# Mutational analysis of a minibinder against an RGS domain-containing protein

The target was an RGS domain-containing protein from Euteleostomi, the bony vertebrates. Its binding site spanned helices and loops, mixing exposed aromatic side chains with charged residues and accessible backbone groups.

Target sequence: MPSLLPGANELDNMSKEESPPQTQRKDLKWRFHYKFAKTPMTDKFKSSETLLWSQSLESLLKSKNGMATFQSFLKSEFSDENIEFWLICEEYKKIKSTSRLNSRAKKIFERYIQTEAPKEINIDHKTREEIKQNVQTPTRWCFDEAQRIVFGLMEKDSYPRFLRSDLYRTLLESVSDMIKV

Starting binder, 69 residues: NRRRIREVLEATEEELRKAEEAILYQKDFYRRNARRMSPEEIYEYWERKEPRIRGEIIAEGAAIIAAIL

Here is the predicted structure of the unmutated complex.
């Protein structure tokens, strides 16, 4: 029984689909597309690129096609808030203006961090409270721990499921015929 | 237009079924693998997320139907 306990809580995941730009731009575009739609990446993929996605989550996220495909999968799993937050944090760290850094930090907190946020990520109360205090005078690094937590969640749950998904396996099969030893 | 509305309703119901399945899987995964969250924190998180997912699916379907009408 004691061996059950020390609940490791870093691997939290959830999805709240809210792709602000894409869904709003097309009346008929909605999250249901993943099942019946032609994969938008099928015609654009290079054979070697698709194989590199299986090497690591890092490799997947450095590929624009890989990232887009993975986001589509996460939407189908109702868990795309983690990748959205991860990407927003990458952009946040590049902000040079102190004023924009402060403004963006508050928006990130309101959208992803605070309890009941519309894209609330699955993190522990301690991390959430530390961010709440730190966004009052934000640094470039104030989301780093949360970013690591959601990356770990994706690495242990979503990413392995993506590699076994029909979406990825179909793409991999379509390029494997082009690969010669 | 009645066939299109029926198709949207059927798609909405299918998305709700998939969401239910995904939610059950994810709850179990986090219960077994969450290191930093207590069972109570995990439960409370999903009590907030589950209705939000369902509400968004329903609202999206309703918006498409309103656009057809």
């Amino acid at each position: 029984m004691p061996s059950l306990l020390p609940g490791a809580n870093e691997l939290d995941n959830m999805s709240k689909e809210e792709s602000p730009p894409q869904t709003q731009r097309k009346d008929l575009k909605w999250r249901f597309h993943y099942k019946f739609a032609k994969t938008p990446m099928t015609d654009k993929f290079k054979s070697s690129e698709t194989l590199l996605w299986s090497q690591s989550l890092e490799s997947l996220l450095k590929s624009k096609n890989g990232m887009a495909t993975f986001q589509s999968f996460l939407k189908s799993e109702f868990s795309d808030e983690n990748i959205e937050f991860w990407l927003i944090c990458e952009e946040y760290k590049k902000i040079k203006s102190t004023s924009r850094l402060n403004s963006r930090a508050k928006k990130i907190f309101e959208r992803y961090i605070q309890t009941e946020a519309p894209k609330e990520i699955n993190i522990d109360h301690k991390t959430r409270e530390e961010i709440k205090q730190n966004v009052q005078t934000p640094t470039r690094w104030c989301f780093d721990e949360a970013q690591r937590i959601v990356f770990g969640l994706m690495e242990k749950d979503s990413y392995p499921r993506f590699l076994r998904s029909d979406l990825y396996r179909t793409l991999l099969e379509s390029v494997s015929d082009m690969i010669k030893v | 237009n009645r066939r299109r509305i029926r198709e949207v309703l059927e798609a909405t119901e299918e998305e709700l079924r998939k969401a239910e399945e995904a939610i059950l899987y994810q709850k179990d995964f986090y219960r077994r693998n969450a290191r930093r969250m207590s069972p109570e924190e995990i439960y409370e998180y999903w009590e907030r997320k589950e209705p939000r997912i369902r509400g968004e699916i329903i609202a999206e379907g309703a918006a498409i139907i309103a656009a057809i009408l």

All structures and binding effects described here were computed, not measured in a laboratory. Each candidate was built from, and compared with, the best design so far, called the incumbent. Residues belong to the binder unless labelled as the target's.

## 1. Candidate W46Y+I57V

In helix 2, W46 grazed target N122 and I57 rested on target F78. The binder bearing W46Y+I57V was predicted to underperform the starting design severely. No reliable pose emerged, so contacts could not explain the loss.

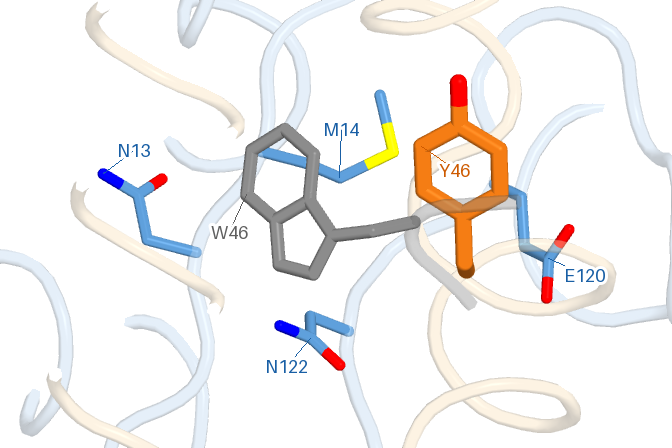
W46Y overlaid on the earlier pose near target E120 and N122, with the old side chain gray, the new one orange and target residues blue. These views use one predicted model apiece and draw its polar contacts as dashes; the text goes by what most predictions agree on, which may be fewer bonds.

## 2. Candidate Y25D+R52Y

Y25 in helix 1 lay against target R161, while R52 in helix 2 touched target P118 and hydrogen-bonded to the target's E116 backbone. Carrying Y25D+R52Y, the binder was greatly impaired in predicted binding. It could not be placed confidently, leaving the cause unresolved.

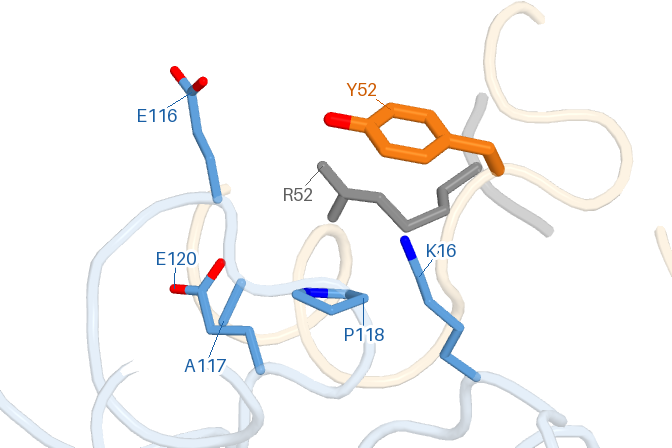
R52Y overlaid on the earlier pose near target E116, P118 and E120.

## 3. Candidate E15N+E60R

E15 in helix 1 contacted target F32, and E60 in helix 2 met target W30 and formed a salt bridge with target R31. For E15N+E60R, the prediction was much weaker binding than the incumbent's. Charge repulsion from target R31 may have contributed, but no dependable pose supported this inference.

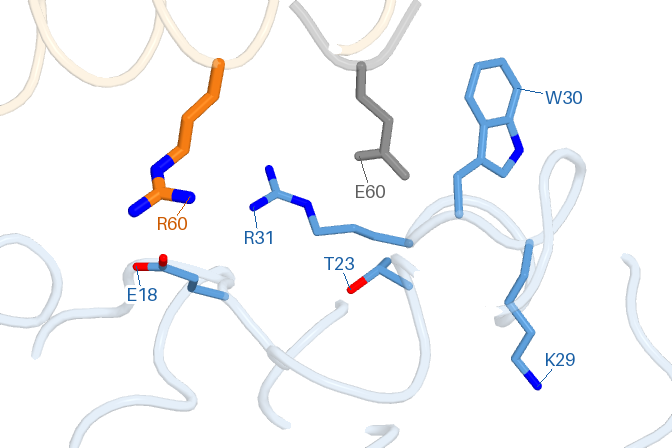
E60R overlaid on the earlier pose near target K29, W30 and R31.

## 4. Candidate T12V+Y25R

In helix 1, T12 brushed target F32 and Y25 leaned on target R161. The binder bearing T12V+Y25R outperformed the incumbent in the prediction and replaced it.

R25 stayed against target R161 despite their like charges and formed a salt bridge with target E77, while V12 made no stable contact. The pose shifted, and R52 lost its hold on target E116 and P118. The new charge pair plausibly helped, although neither mutation was tested alone.

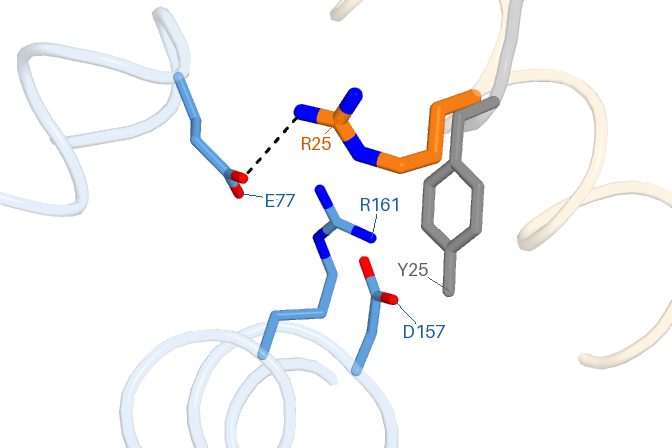
Y25R with target E77, D157 and R161.

## 5. Candidate A11L+E60F

A11 in helix 1 scarcely reached target L28, and E60 lay against target W30. Carrying A11L+E60F, the binder was essentially unchanged in predicted binding, so the incumbent stayed. L11 contacted target L28, K29 and F32, and F60 met target R31, F32, K35 and F36. This broader hydrophobic coverage brought no evident net benefit.

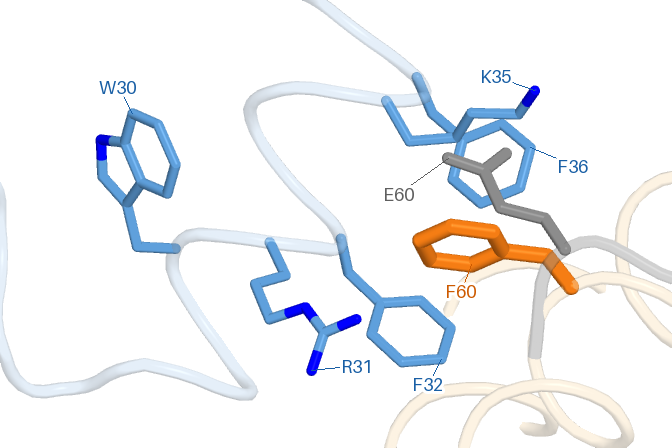
E60F with target W30, R31, F32, K35 and F36.

## 6. Candidate F29G+I53T

F29 in helix 1 lay across target K156 and D157, and I53 in helix 2 contacted target F78. For F29G+I53T, computed binding fell far below the incumbent's. The binder adopted a different pose, with G29 disengaged and T53 against target F73 and R161. Removing two hydrophobic side chains probably undermined the original fit, and glycine may also have loosened the helix.

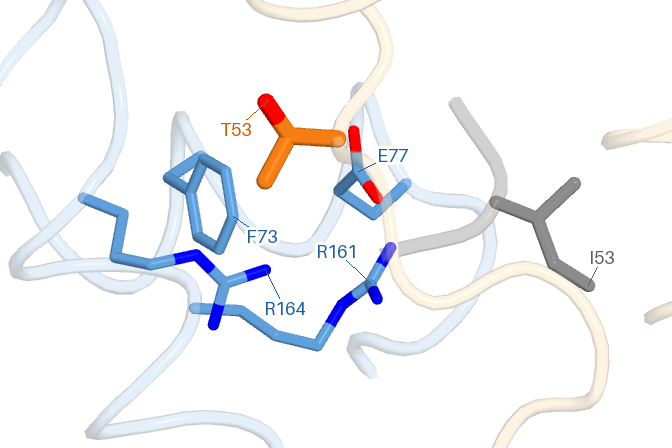
I53T near target F73 and R161, with the old binder overlaid on the new pose.

## 7. Candidate F29E+R52W

F29 contacted target K156 and D157, whereas R52 only skimmed target E116, A117 and P118. The binder bearing F29E+R52W was predicted to underperform the incumbent by a wide margin. Its pose was uncertain, though exchanging an aromatic ring for a negative charge beside target D157 was one possible cause.

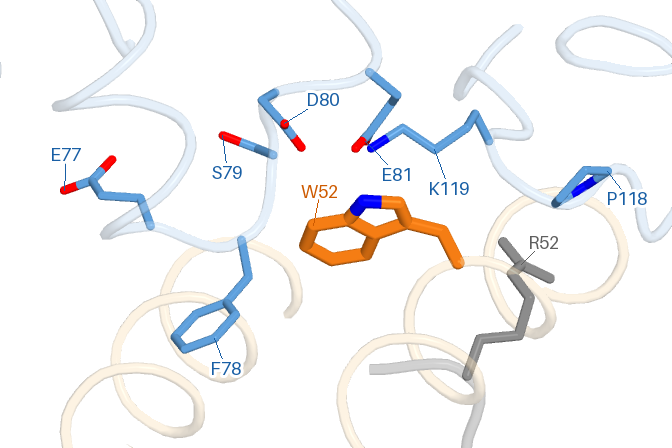
R52W overlaid on the earlier pose near target F78, E81 and P118.

## 8. Candidate R4E+M37Q

R4 in helix 1 grazed target L28, and M37, in the loop between the helices, rested on target N122, I123 and D124. Carrying R4E+M37Q, the binder was improved in predicted binding and became the incumbent.

In a shifted pose, Q37 remained against target I123 and D124 and hydrogen-bonded to target N122. E4 made no lasting contact. Glutamine offers roughly methionine's reach with a polar tip, which probably suited this target loop, though R4E may have contributed.

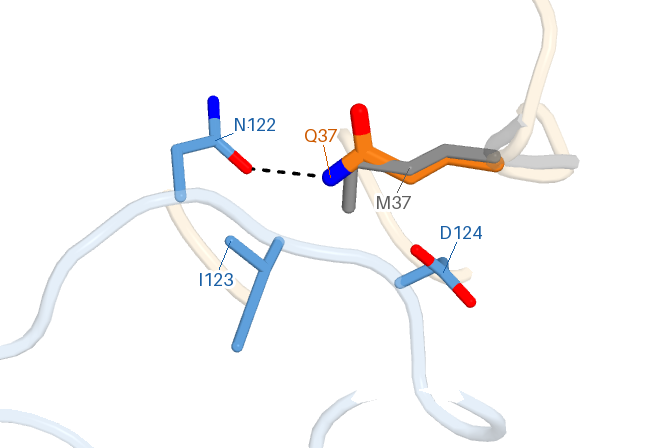
M37Q with target N122, I123 and D124.

## 9. Candidate E60Y+A67T

In helix 2, E60 now touched target F32, and A67 had no steady partner. For E60Y+A67T, modelled binding was about level with the incumbent, which was retained. Y60 spread across target F32, K35 and F36, while T67 remained unengaged. Extra aromatic contact here again appeared to add little.

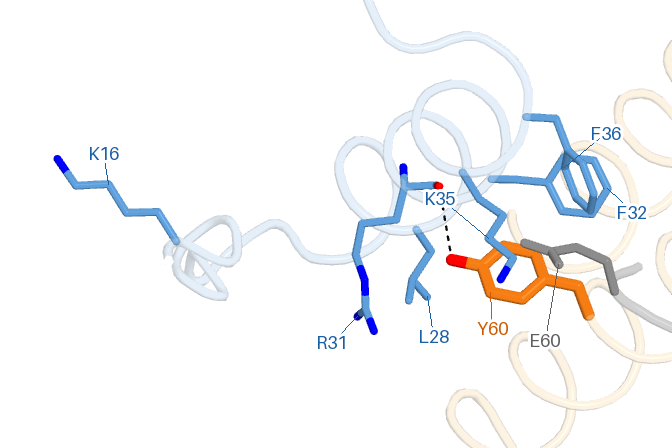
E60Y with target F32, K35 and F36.

## 10. Candidate Q26N+E60A

Q26 in helix 1 hydrogen-bonded to the target's E77 backbone, and E60 contacted target F32. The binder bearing Q26N+E60A underperformed the incumbent in the prediction. The pose moved, A60 met target F32, K35 and F36, and N26 merely brushed target D157. Since position 60 had tolerated other uncharged residues, the likelier cause was the shorter amide losing its backbone bond.

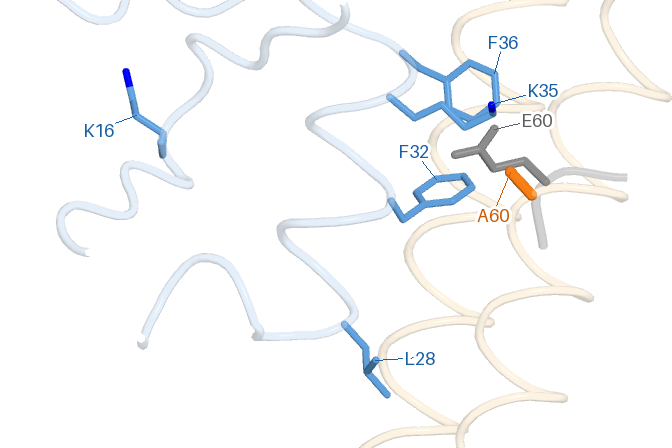
E60A with target F32, K35 and F36.

## 11. Candidate V8E+E15K

In helix 1, V8 had no stable contact and E15 lay against target F78. Carrying V8E+E15K, the binder was about unchanged in computed binding, and the incumbent stood. After a pose shift, E8 was unengaged and K15 only grazed target F78, suggesting that neither original side chain was essential.

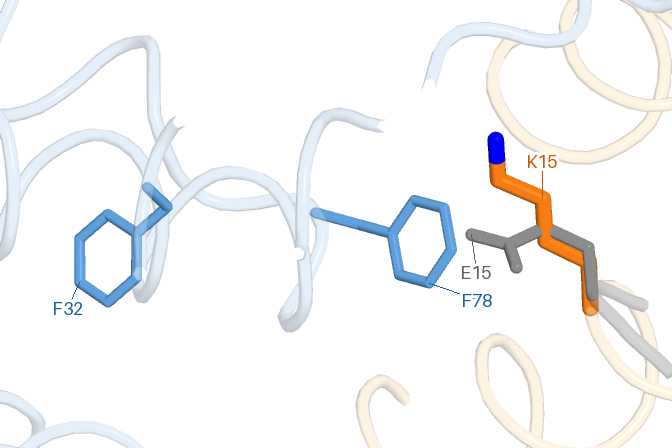
E15K with target F32 and F78.

## 12. Candidate A22G+K49E

A22 in helix 1 sat against target E77. K49 in helix 2 hydrogen-bonded to the target's F78 backbone and formed a salt bridge with target E81. For A22G+K49E, the prediction was greatly weakened binding, with no trustworthy pose. Glutamate could reproduce neither lysine interaction and would probably repel target E81, although the glycine might also have destabilized helix 1.

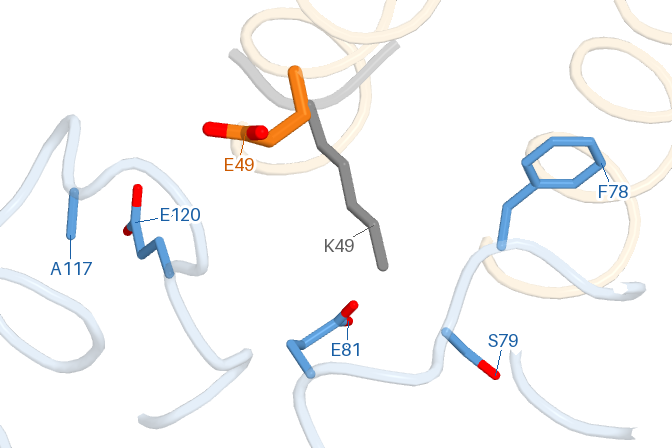
K49E overlaid on the earlier pose near target F78, S79 and E81.

## 13. Candidate E15L+Q37A

E15 contacted target F78, while Q37 hydrogen-bonded to target N122 and touched target I123 and D124. The binder bearing E15L+Q37A was predicted to underperform the incumbent. The pose shifted, L15 made no steady contact, and A37 reached only target D124. Because E15K had been tolerated, losing the glutamine's reach and hydrogen bond seemed the better explanation.

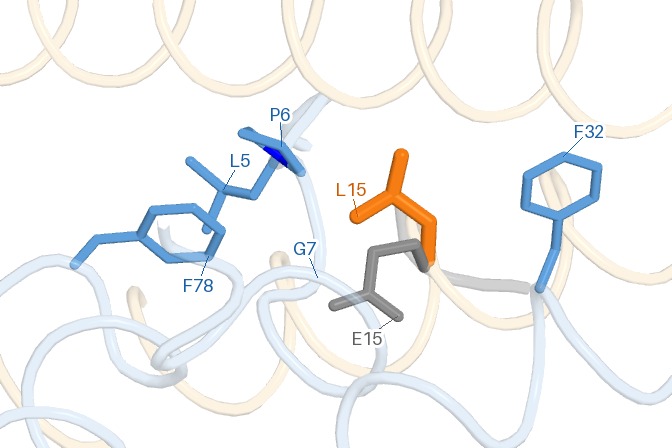
E15L with target F32 and F78.

## 14. Candidate E41F+R52V

In helix 2, E41 hydrogen-bonded to the target's H125 backbone and R52 rested on target P118. Carrying E41F+R52V, the binder was severely impaired in modelled binding. In the shifted pose, F41 lay against target R128, V52 was disengaged, and R48 had left target T115. The lost backbone bond, the shortened side chain at 52, or both could have been responsible.

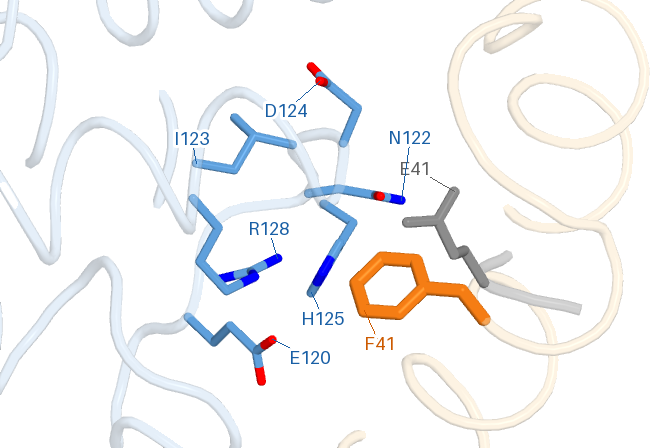
E41F with target D124, H125 and R128.

## 15. Candidate Y30T+I53L

Y30 in helix 1 contacted target N122 and L153, and I53 lay against target F78. For Y30T+I53L, the prediction was improved binding relative to the incumbent, and both mutations were kept.

T30 only skimmed the tyrosine's former partners, while L53 stayed on target F78. Elsewhere, Q37 gained a hydrogen bond to the target's I123 backbone, K18 reached target F78, and E15 met target F36. Less bulk at 30 and different branching at 53 may have let the binder settle more closely, but their effects were not separated.

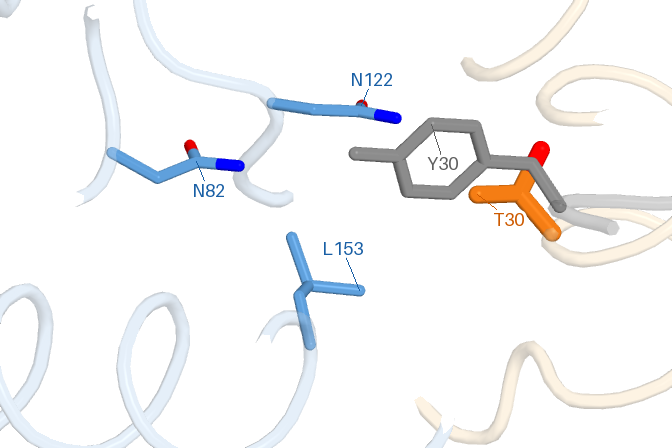
Y30T with target N82, N122 and L153.

## Final design and target preferences

The best design carried R4E+T12V+Y25R+Y30T+M37Q+I53L. It was predicted to bind far better than the start, with a confidently modelled interface.

Final sequence: NRREIREVLEAVEEELRKAEEAILRQKDFTRRNARRQSPEEIYEYWERKEPRLRGEIIAEGAAIIAAIL

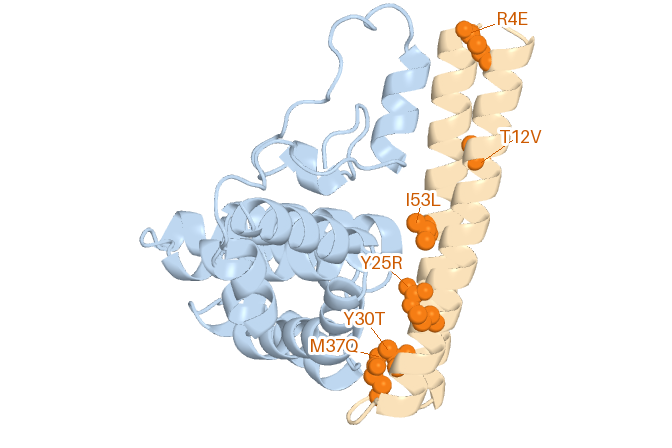
The final complex, with the target pale blue, the binder pale orange and side chains differing from the start as orange spheres.

Around target E77, F78 and E81, the predictions favored positive side chains at binder positions 25 and 49, glutamine at 26 to reach the backbone, and an aliphatic residue such as leucine at 53. Along target N122 to H125, they favored hydrogen-bonding Q37 and E41. They also favored aromatic F29 across target K156 and D157, the long R52 beside target P118, and a smaller residue at 30. R36, Y45 and R48 made extensive contacts but were never varied.

Because mutations came in pairs, these preferences remained inferences. Aromatics at 60, facing target F32 and F36, brought no predicted gain. The predictions disfavored candidates with acidic residues at 25, 29 or 49, glycine in helix 1, shortened side chains at 26 or 37, or any tested replacement of R52, as well as W46Y+I57V and E15N+E60R.